# Fitting an antibody to an acidic site on a carrier domain

A surface that mixes carboxylates with exposed hydrocarbon poses an awkward chemical problem. Its leucine and valine side chains are favorable to bury, but covering them also takes water away from the neighboring aspartates and glutamates, which then need new polar partners. That was the problem set by this largely helical site on a carrier domain-containing protein from Actinomycetes.

The target sequence: MTSSTRQSAEELLDLLTTEFGATEGSTAETPFDMMEFDSLVLVEVAVELSRRFGTEVPHEEVQEAGNVTGTVELLKSKGVAV

The starting binder, an antibody Fv: VH: QVQLVQSGAEVKKPGSSVKVSCKASGGTLSRSAVSWVRQAPGQGLEWMGWIIPIAGTTNYAQKFQGRVIITADESSNTAYMELNSLKSEDTAVYYCAKRPHYTAKKLFKRGLPIYRIWGQGTMVTVSS VL: DIVLTQTPLSLPVSLGDQASISCRSSQSLVGSSGKILLHWYLQKPGQSPKLLIYKVSNRFSGVPDRFSGSGSGTDFTLKISRVEAEDLGVYFCSQTLRADPLTFGAGTKLELK

Co-folded model of the target and the binder:
Amino acid sequence: MTSSTRQSAEELLDLLTTEFGATEGSTAETPFDMMEFDSLVLVEVAVELSRRFGTEVPHEEVQEAGNVTGTVELLKSKGVAV
Amino acid sequence: QVQLVQSGAEVKKPGSSVKVSCKASGGTLSRSAVSWVRQAPGQGLEWMGWIIPIAGTTNYAQKFQGRVIITADESSNTAYMELNSLKSEDTAVYYCAKRPHYTAKKLFKRGLPIYRIWGQGTMVTVSS
Amino acid sequence: DIVLTQTPLSLPVSLGDQASISCRSSQSLVGSSGKILLHWYLQKPGQSPKLLIYKVSNRFSGVPDRFSGSGSGTDFTLKISRVEAEDLGVYFCSQTLRADPLTFGAGTKLELK
């Protein structure tokens, strides 16, 4: 994981912890369901990411990405400067 | 904690439309999905769709696609469900529901990630 | 869609009886880390549904310990060890593995004989 990717992952993890209720002690590699996220929380996260980055981020793709690190890679694949 | 208060009961004729409101207090609707769920007399719960109010993003159950419109007004902290082309089979109690609002920071514990905040329900009766 | 099938649809009991309600899912409800996203609600007459048990076996705050849940990835059971009058109503299972759509069982009415 590159230095830029690590910084982006830490920022996304902080968002999930402070605004979406990710379980304390979660890391960028923690699977979303271990953060206590179900499909509805992932829909909410995906909508927030779409708003923040100005690109469509479907919740199915966030779910498949599996964790914060995977989600940062997903955002990069959509051309987001993370 | 967020509380959801719905508009009052309605009696409608077949072919007309109904719009049920769901006003939140004790917090904002904002990023949290608001779902609409209905229950016909003596029957189970049927999910109709959800909206993410801050974005206006919706998802409708296939059965209601083309007949249901779910909206939200951030300034009034209210979500709405409109059902068109009403039939007698649409007679039901309509509920709005959401998961708890998260308050950030160390003073509050996170809520459960499941629906546990329900409006009181709105009876809609469709009869000639 | 994930279909949840409840049995029985009606369960007549006497107060003090043990009651057992089944919910079967058409698909596994196990998430990627092994958490199982099956929940139970109680709807008393004239009221909205109230959360009872979440993620198979976790009692929500204020729920008496006479309620217990168990199950596997597709087969789930809610048990009431000693039915009280306040327990009467309709019990629903629900799943949150998929939000498109969210689905519920048809309900089990717990009623006096």

All structures here were computer models, and every effect on binding was predicted from them rather than measured. At each step, a script made one or more substitutions in the parent, the best design up to that point. Binder residues are labeled VH or VL, and numbering is sequential along each chain, without an antibody numbering scheme.

## Step 1: VL Ser32 to Asp

With VL Ser32 to Asp, the binder was predicted to bind the target much as before. In CDR-L1, the serine had hydrogen-bonded to target Asp33 through both backbone and side chain. Aspartate kept only the backbone bond, yet even beside another carboxylate it carried no clear cost. The parent was kept.

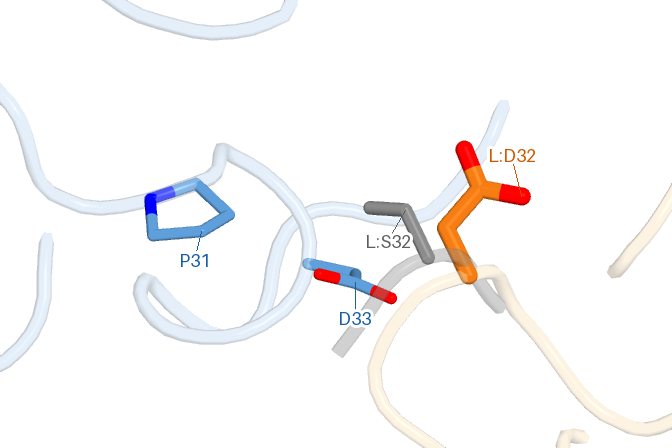
VL Ser32 to Asp beside target Pro31 and Asp33, with the old side chain gray, the new one orange and target residues blue. In every panel, a dashed line is a polar contact in that particular model; only those that persist from model to model count as bonds in the text.

## Step 2: VH Tyr115 to Leu

The modeled grip of the VH Tyr115 to Leu variant neither tightened nor loosened. The CDR-H3 tyrosine had rested against target Leu40, and leucine did the same, suggesting that this contact did not require an aromatic ring. Tyrosine stayed.

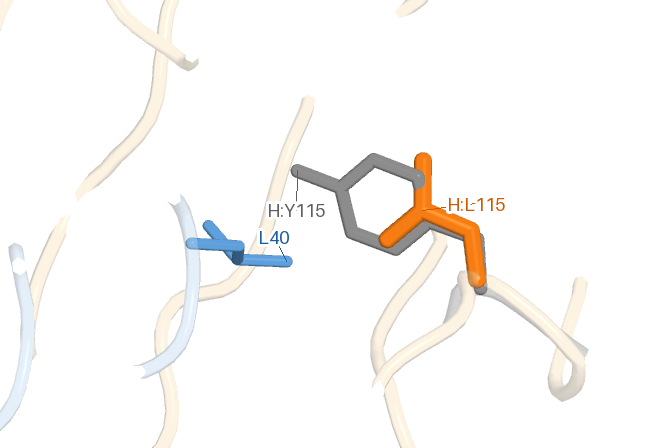
VH Tyr115 to Leu, with target Leu40.

## Step 3: VH Tyr115 to His

Under VH Tyr115 to His, predicted affinity held steady. Histidine only grazed target Leu40, while VH Ala33 gained packing against target Glu44 and VH Ile52 lost touch with target Val43. Since tyrosine, leucine and histidine served about equally, this position probably contributed little. The parent was unchanged.

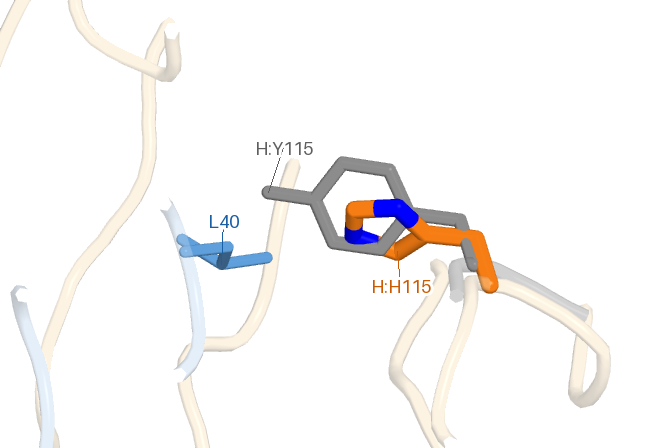
VH Tyr115 to His, with target Leu40.

## Step 4: VL Gly34 to Asn, Lys55 to His and Leu97 to Ser

With VL Gly34 to Asn, Lys55 to His and Leu97 to Ser, computed affinity stayed about where it was. VL Lys55 had formed a salt bridge with target Glu36, the glycine had brushed target Asp33, and the leucine had skimmed target Ser39 and Gln63. None of the replacements made a lasting contact. The bridge therefore looked dispensable, although the substitutions could have offset one another. None was kept.

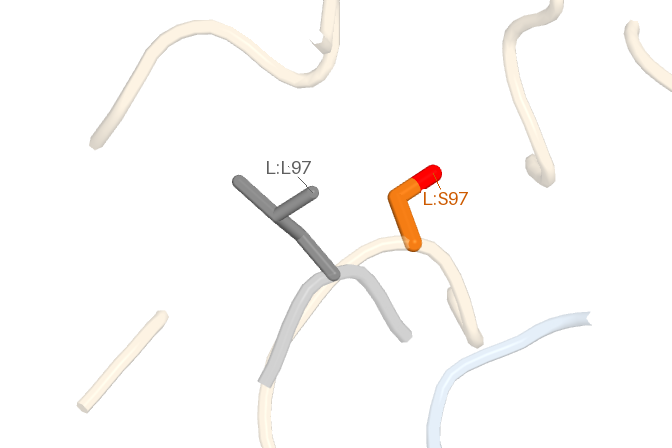
VL Leu97 to Ser, with no target residue near enough to draw.

## Step 5: VH Trp50 to Ser

The VH Trp50 to Ser variant, set against the parent, was predicted to be a far weaker binder. The CDR-H2 tryptophan had covered target Val43, and without it the antibody could not be placed reliably on the target. A small, polar serine probably could not replace the broad indole ring over this hydrophobic patch. Tryptophan stayed.

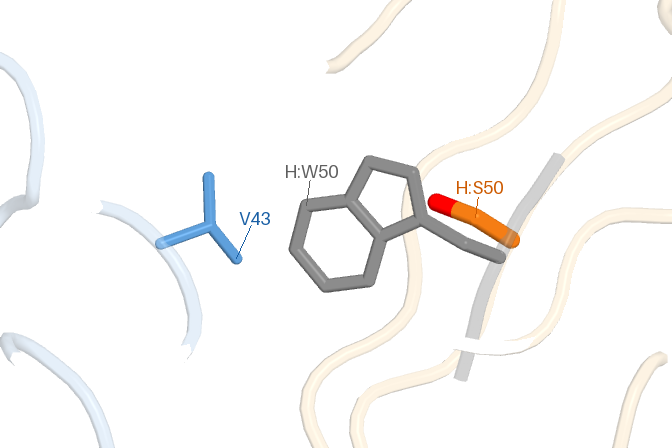
VH Trp50 to Ser near target Val43, with the variant laid onto the parent's pose.

## Step 6: VH Pro113 to Arg

With VH Pro113 to Arg, the binder was expected to bind the target more avidly. The CDR-H3 proline had made only glancing contact with target Glu36, Asp38 and Val41. Arginine hydrogen-bonded to the backbone of target Phe20 and Gly21 and lay against target Phe37 and Val41. It plausibly suited this spot because its long stem could cover nonpolar surface while its tip donated hydrogen bonds.

Elsewhere, VH Arg99 gained a salt bridge to target Asp38 and packing against target Leu40, while VL lost backbone hydrogen bonds to target Asp33 and Ser39. The variant became the parent.

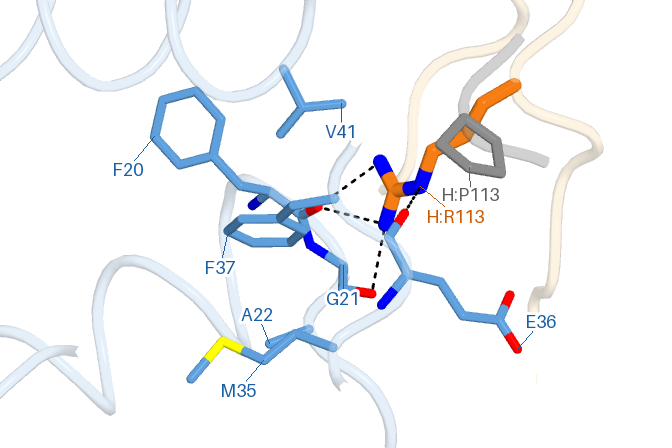
VH Pro113 to Arg among target residues including Phe20, Gly21, Phe37 and Val41.

## Step 7: VL Lys35 to Ser

The predicted grip of the VL Lys35 to Ser variant tightened. The lysine had paired with target Glu36 in the starting design but hardly reached it in the current parent, and serine made no consistent contact. These contacts did not explain the gain. Serine was carried forward.

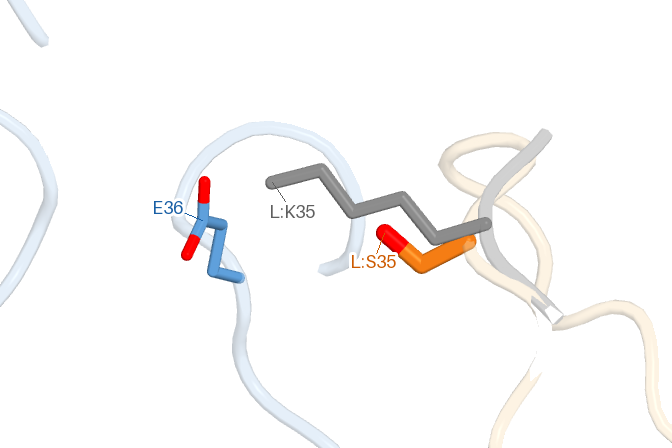
VL Lys35 to Ser, with target Glu36.

## Step 8: VH Ser32 to Lys

Under VH Ser32 to Lys, computed affinity went up. The CDR-H1 serine had scarcely reached target Glu44, whereas the longer, positively charged lysine formed a salt bridge with it, a likely source of the improvement. VL Ser35 also gained a hydrogen bond to target Glu36 and VH Tyr102 settled against target Gly21, while VH Arg31 came off target Phe20. This became the parent.

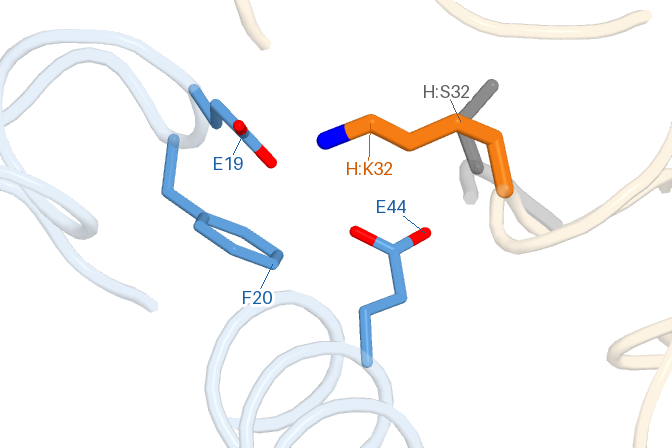
VH Ser32 to Lys, with target Glu19, Phe20 and Glu44.

## Step 9: VL Ala99 to Gly

With VL Ala99 to Gly, predicted affinity stayed roughly where it was. The CDR-L3 alanine had leaned on target Leu40, while glycine only skirted target Asp38, Ser39 and Leu40. The methyl group apparently mattered little, and the parent was retained.

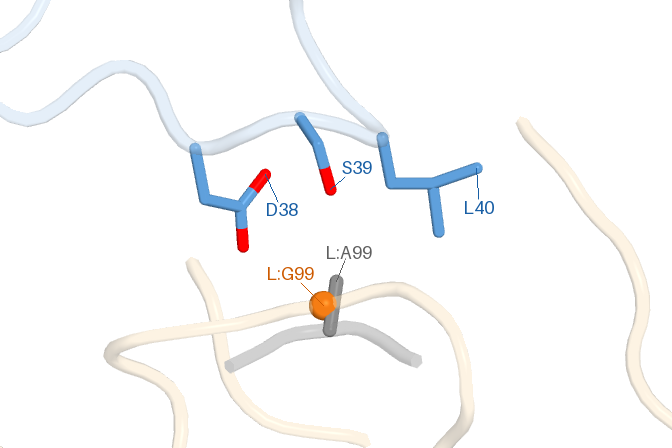
VL Ala99 to Gly, with target Asp38, Ser39 and Leu40.

## Step 10: VL Ser35 to Arg

The VL Ser35 to Arg variant was computed to be a weaker binder than the parent. Arginine traded serine's hydrogen bond to target Glu36 for packing against target Met34, and the antibody shifted. Some new VH packing appeared, but hydrogen bonds from VH Arg113 to target Phe20 and from VL Ser32 to target Asp33 disappeared. Serine had now outperformed both lysine and arginine, suggesting that long cations fitted poorly here despite the nearby acid. It stayed.

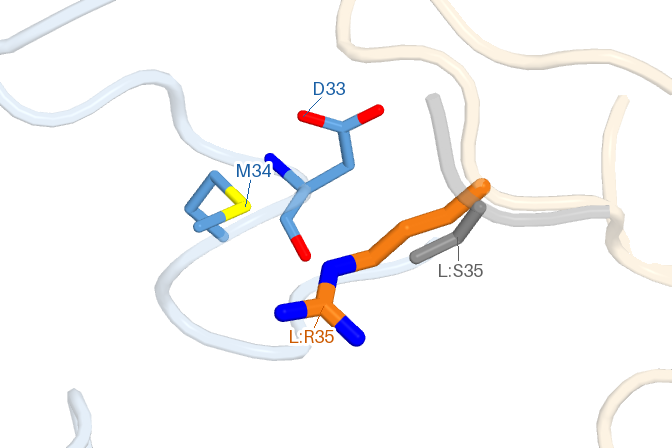
VL Ser35 to Arg near target Asp33 and Met34, with the parent laid onto the new pose.

## Step 11: VH Lys32 to Ser, VH Ala33 to Val and VL Leu102 to Ile

With VH Lys32 to Ser, VH Ala33 to Val and VL Leu102 to Ile, the binder was predicted to bind far less avidly. No dependable binding arrangement emerged. In the parent, the lysine had bridged to target Glu44, the alanine had touched target Leu40 and bonded through its backbone to Glu44, and the leucine had made no regular target contact.

Earlier parents had managed with VH Ser32, so that reversion alone seemed an insufficient explanation. Branched valine may have crowded the target helix, but its effect was not isolated. The set was dropped.

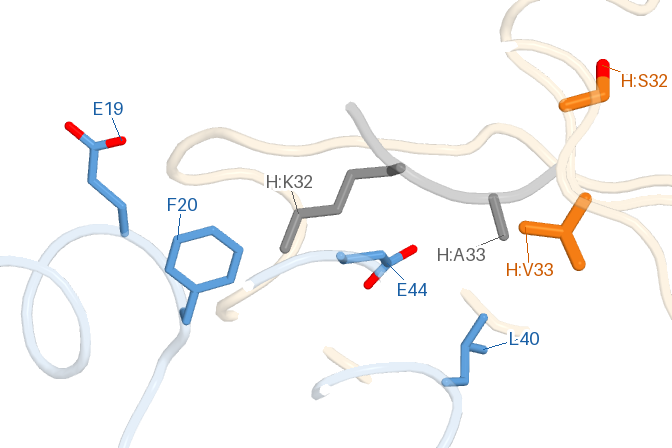
VH Ala33 to Val and Lys32 to Ser, with target Glu19, Phe20, Leu40 and Glu44.

## Step 12: VH Lys32 to Tyr, VH Arg99 to Met and VL Ser32 to Lys

The modeled grip of the variant with VH Lys32 to Tyr, VH Arg99 to Met and VL Ser32 to Lys loosened sharply. The VH substitutions removed the charges that had paired with target Glu44 and Asp38, and the VL substitution replaced a hydrogen-bond partner of target Asp33. Lost charge pairing was a plausible cause, but the complex was too uncertain to interpret, and no single substitution could be blamed. The parent stood.

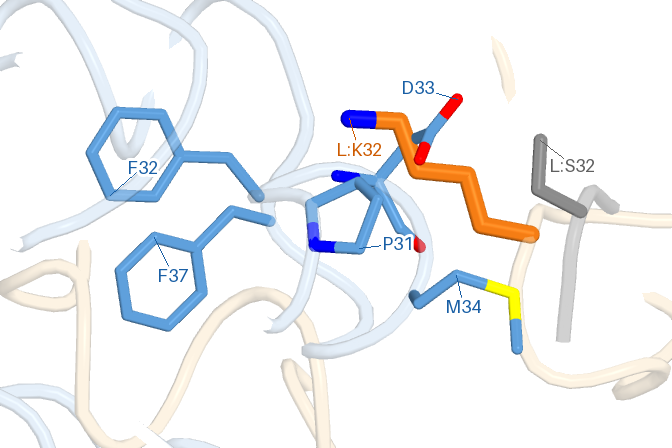
VL Ser32 to Lys near target Asp33, Met34 and Phe37, with the variant laid onto the parent's pose.

## Step 13: VH Ala33 to Pro

Under VH Ala33 to Pro, predicted affinity went down. Proline sat against target Leu40 and Glu44 but lacked alanine's backbone hydrogen bond to Glu44. Its ring leaves no amide hydrogen to donate, which probably accounted for the loss. Alanine stayed.

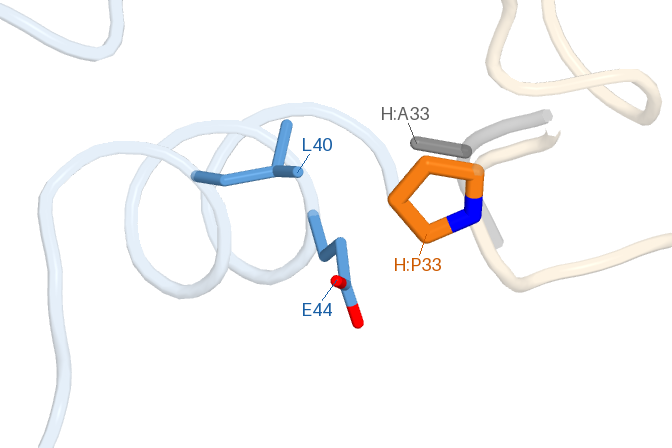
VH Ala33 to Pro, with target Leu40 and Glu44.

## Step 14: VH Arg99 to Leu

With VH Arg99 to Leu, computed affinity fell steeply. The CDR-H3 arginine had both paired with target Asp38 and covered target Leu40, whereas leucine merely brushed target Glu44. The antibody moved, VH Tyr102 left target Gly21, and VH Arg113 lost its bonds to the backbone of target Phe20 and Glu36. Arginine's reach and charge thus appeared to anchor the surrounding loop, and it was retained.

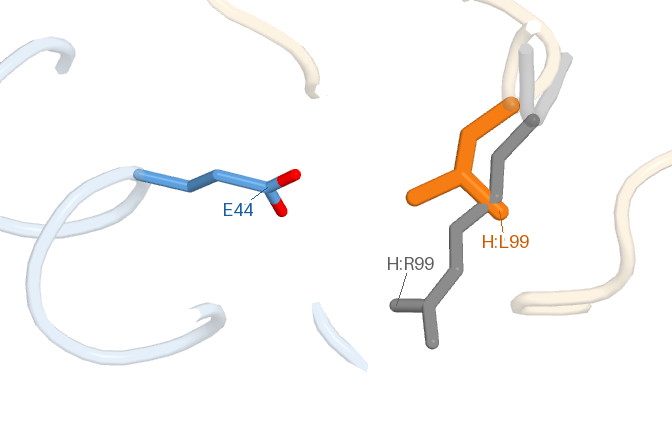
VH Arg99 to Leu near target Glu44, with the parent laid onto the new pose.

## Step 15: VH Arg31 to Ser, VH Tyr102 to Glu and VL Leu37 to Tyr

The variant with VH Arg31 to Ser, VH Tyr102 to Glu and VL Leu37 to Tyr was predicted to be a stronger binder than the parent. VH Ser31 replaced a salt bridge to target Glu48 with a hydrogen bond and kept the packing there. VH Glu102 gave up most of tyrosine's contact with target Thr18, Glu19 and Gly21. VL Tyr37 lay against target Glu36 and hydrogen-bonded to it, where leucine had made no stable contact.

Meanwhile, VH Arg113 exchanged its bonds to the backbone of target Phe20 and Gly21 for a salt bridge with target Asp38. Better engagement of this acidic loop may have outweighed the losses, though the credit could not be divided. All three substitutions were carried forward.

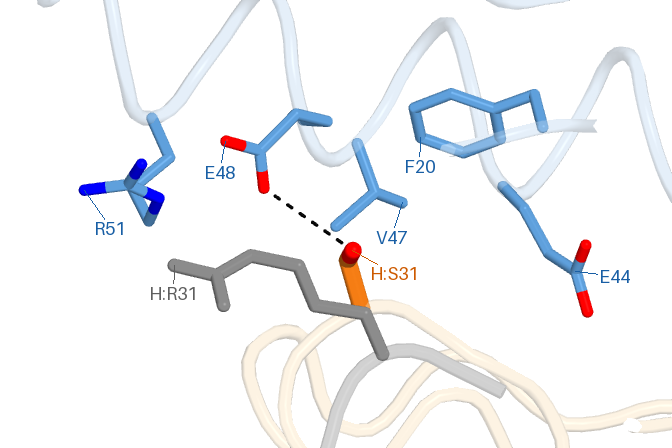
VH Arg31 to Ser, with target Phe20, Glu44, Val47, Glu48 and Arg51.

## Step 16: VH Ile54 to Gln, Ala55 to Leu and Arg99 to Phe

With VH Ile54 to Gln, Ala55 to Leu and Arg99 to Phe, the binder was expected to bind far less avidly. The isoleucine and alanine had rested on target Arg51 and Val47, respectively, but the variant had no trustworthy placement. Phenylalanine could not reproduce arginine's salt bridge to target Asp38, making it a suspect after step 14, although the CDR-H2 substitutions may also have contributed. None was kept.

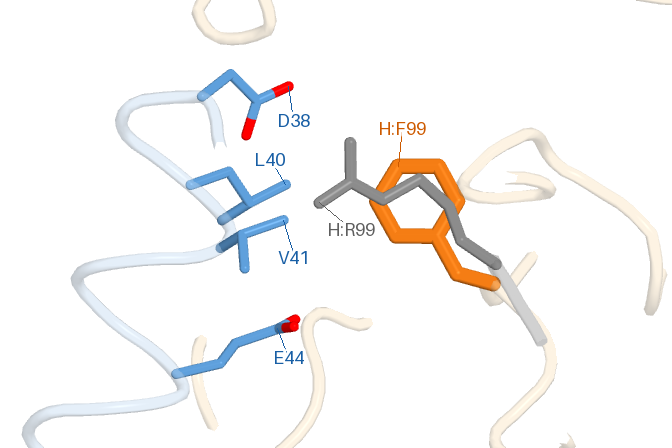
VH Arg99 to Phe, with target Asp38, Leu40, Val41 and Glu44.

## The resulting design

The best design came from step 15 and was predicted to bind far better than the start, with moderate confidence in its modeled interface. It carried VH Arg31 to Ser, Ser32 to Lys, Tyr102 to Glu and Pro113 to Arg, together with VL Lys35 to Ser and Leu37 to Tyr.

Its sequence: VH: QVQLVQSGAEVKKPGSSVKVSCKASGGTLSSKAVSWVRQAPGQGLEWMGWIIPIAGTTNYAQKFQGRVIITADESSNTAYMELNSLKSEDTAVYYCAKRPHETAKKLFKRGLRIYRIWGQGTMVTVSS VL: DIVLTQTPLSLPVSLGDQASISCRSSQSLVGSSGSIYLHWYLQKPGQSPKLLIYKVSNRFSGVPDRFSGSGSGTDFTLKISRVEAEDLGVYFCSQTLRADPLTFGAGTKLELK

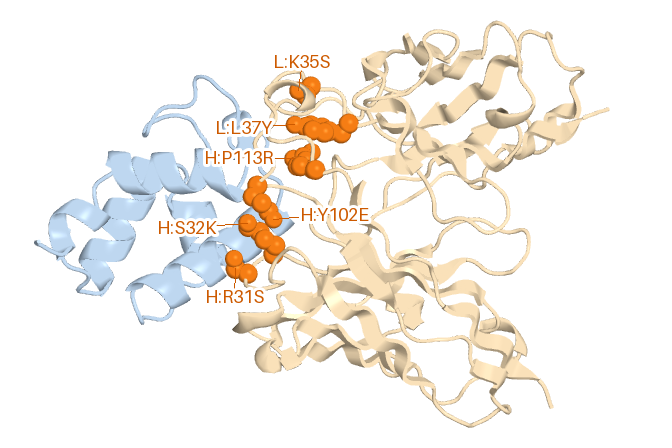
The whole final complex, with the target pale blue, the binder pale orange and side chains that differ from the start as orange spheres.

## What this target wants from a binder

The predictions favored a hydrophobic cover over target Leu40, Val43 and Val47, built from the large aromatic VH Trp50 with VH Ile52 alongside. At VH position 33 they favored alanine, small and able to bond through its backbone to target Glu44.

They also favored long cations at particular places. VH Arg99 and Arg113 converged on target Asp38. VH Lys32 first paired with target Glu44, though in the final model it bonded to the backbone of target Glu19 and lay against Phe20. Around target Glu36 and Glu48, the best design used neutral hydroxyl groups from VL Ser35, VL Tyr37 and VH Ser31, the latter two tested only as part of a set. VH position 115 and VL position 99 tolerated the substitutions tried.

The predictions argued against shrinking VH Trp50 to serine, putting proline at VH position 33, making VH Arg99 hydrophobic, or placing lysine or arginine at VL position 35. Even on this acidic surface, positive charge appeared to help only where the side chain fitted and could reach a partner.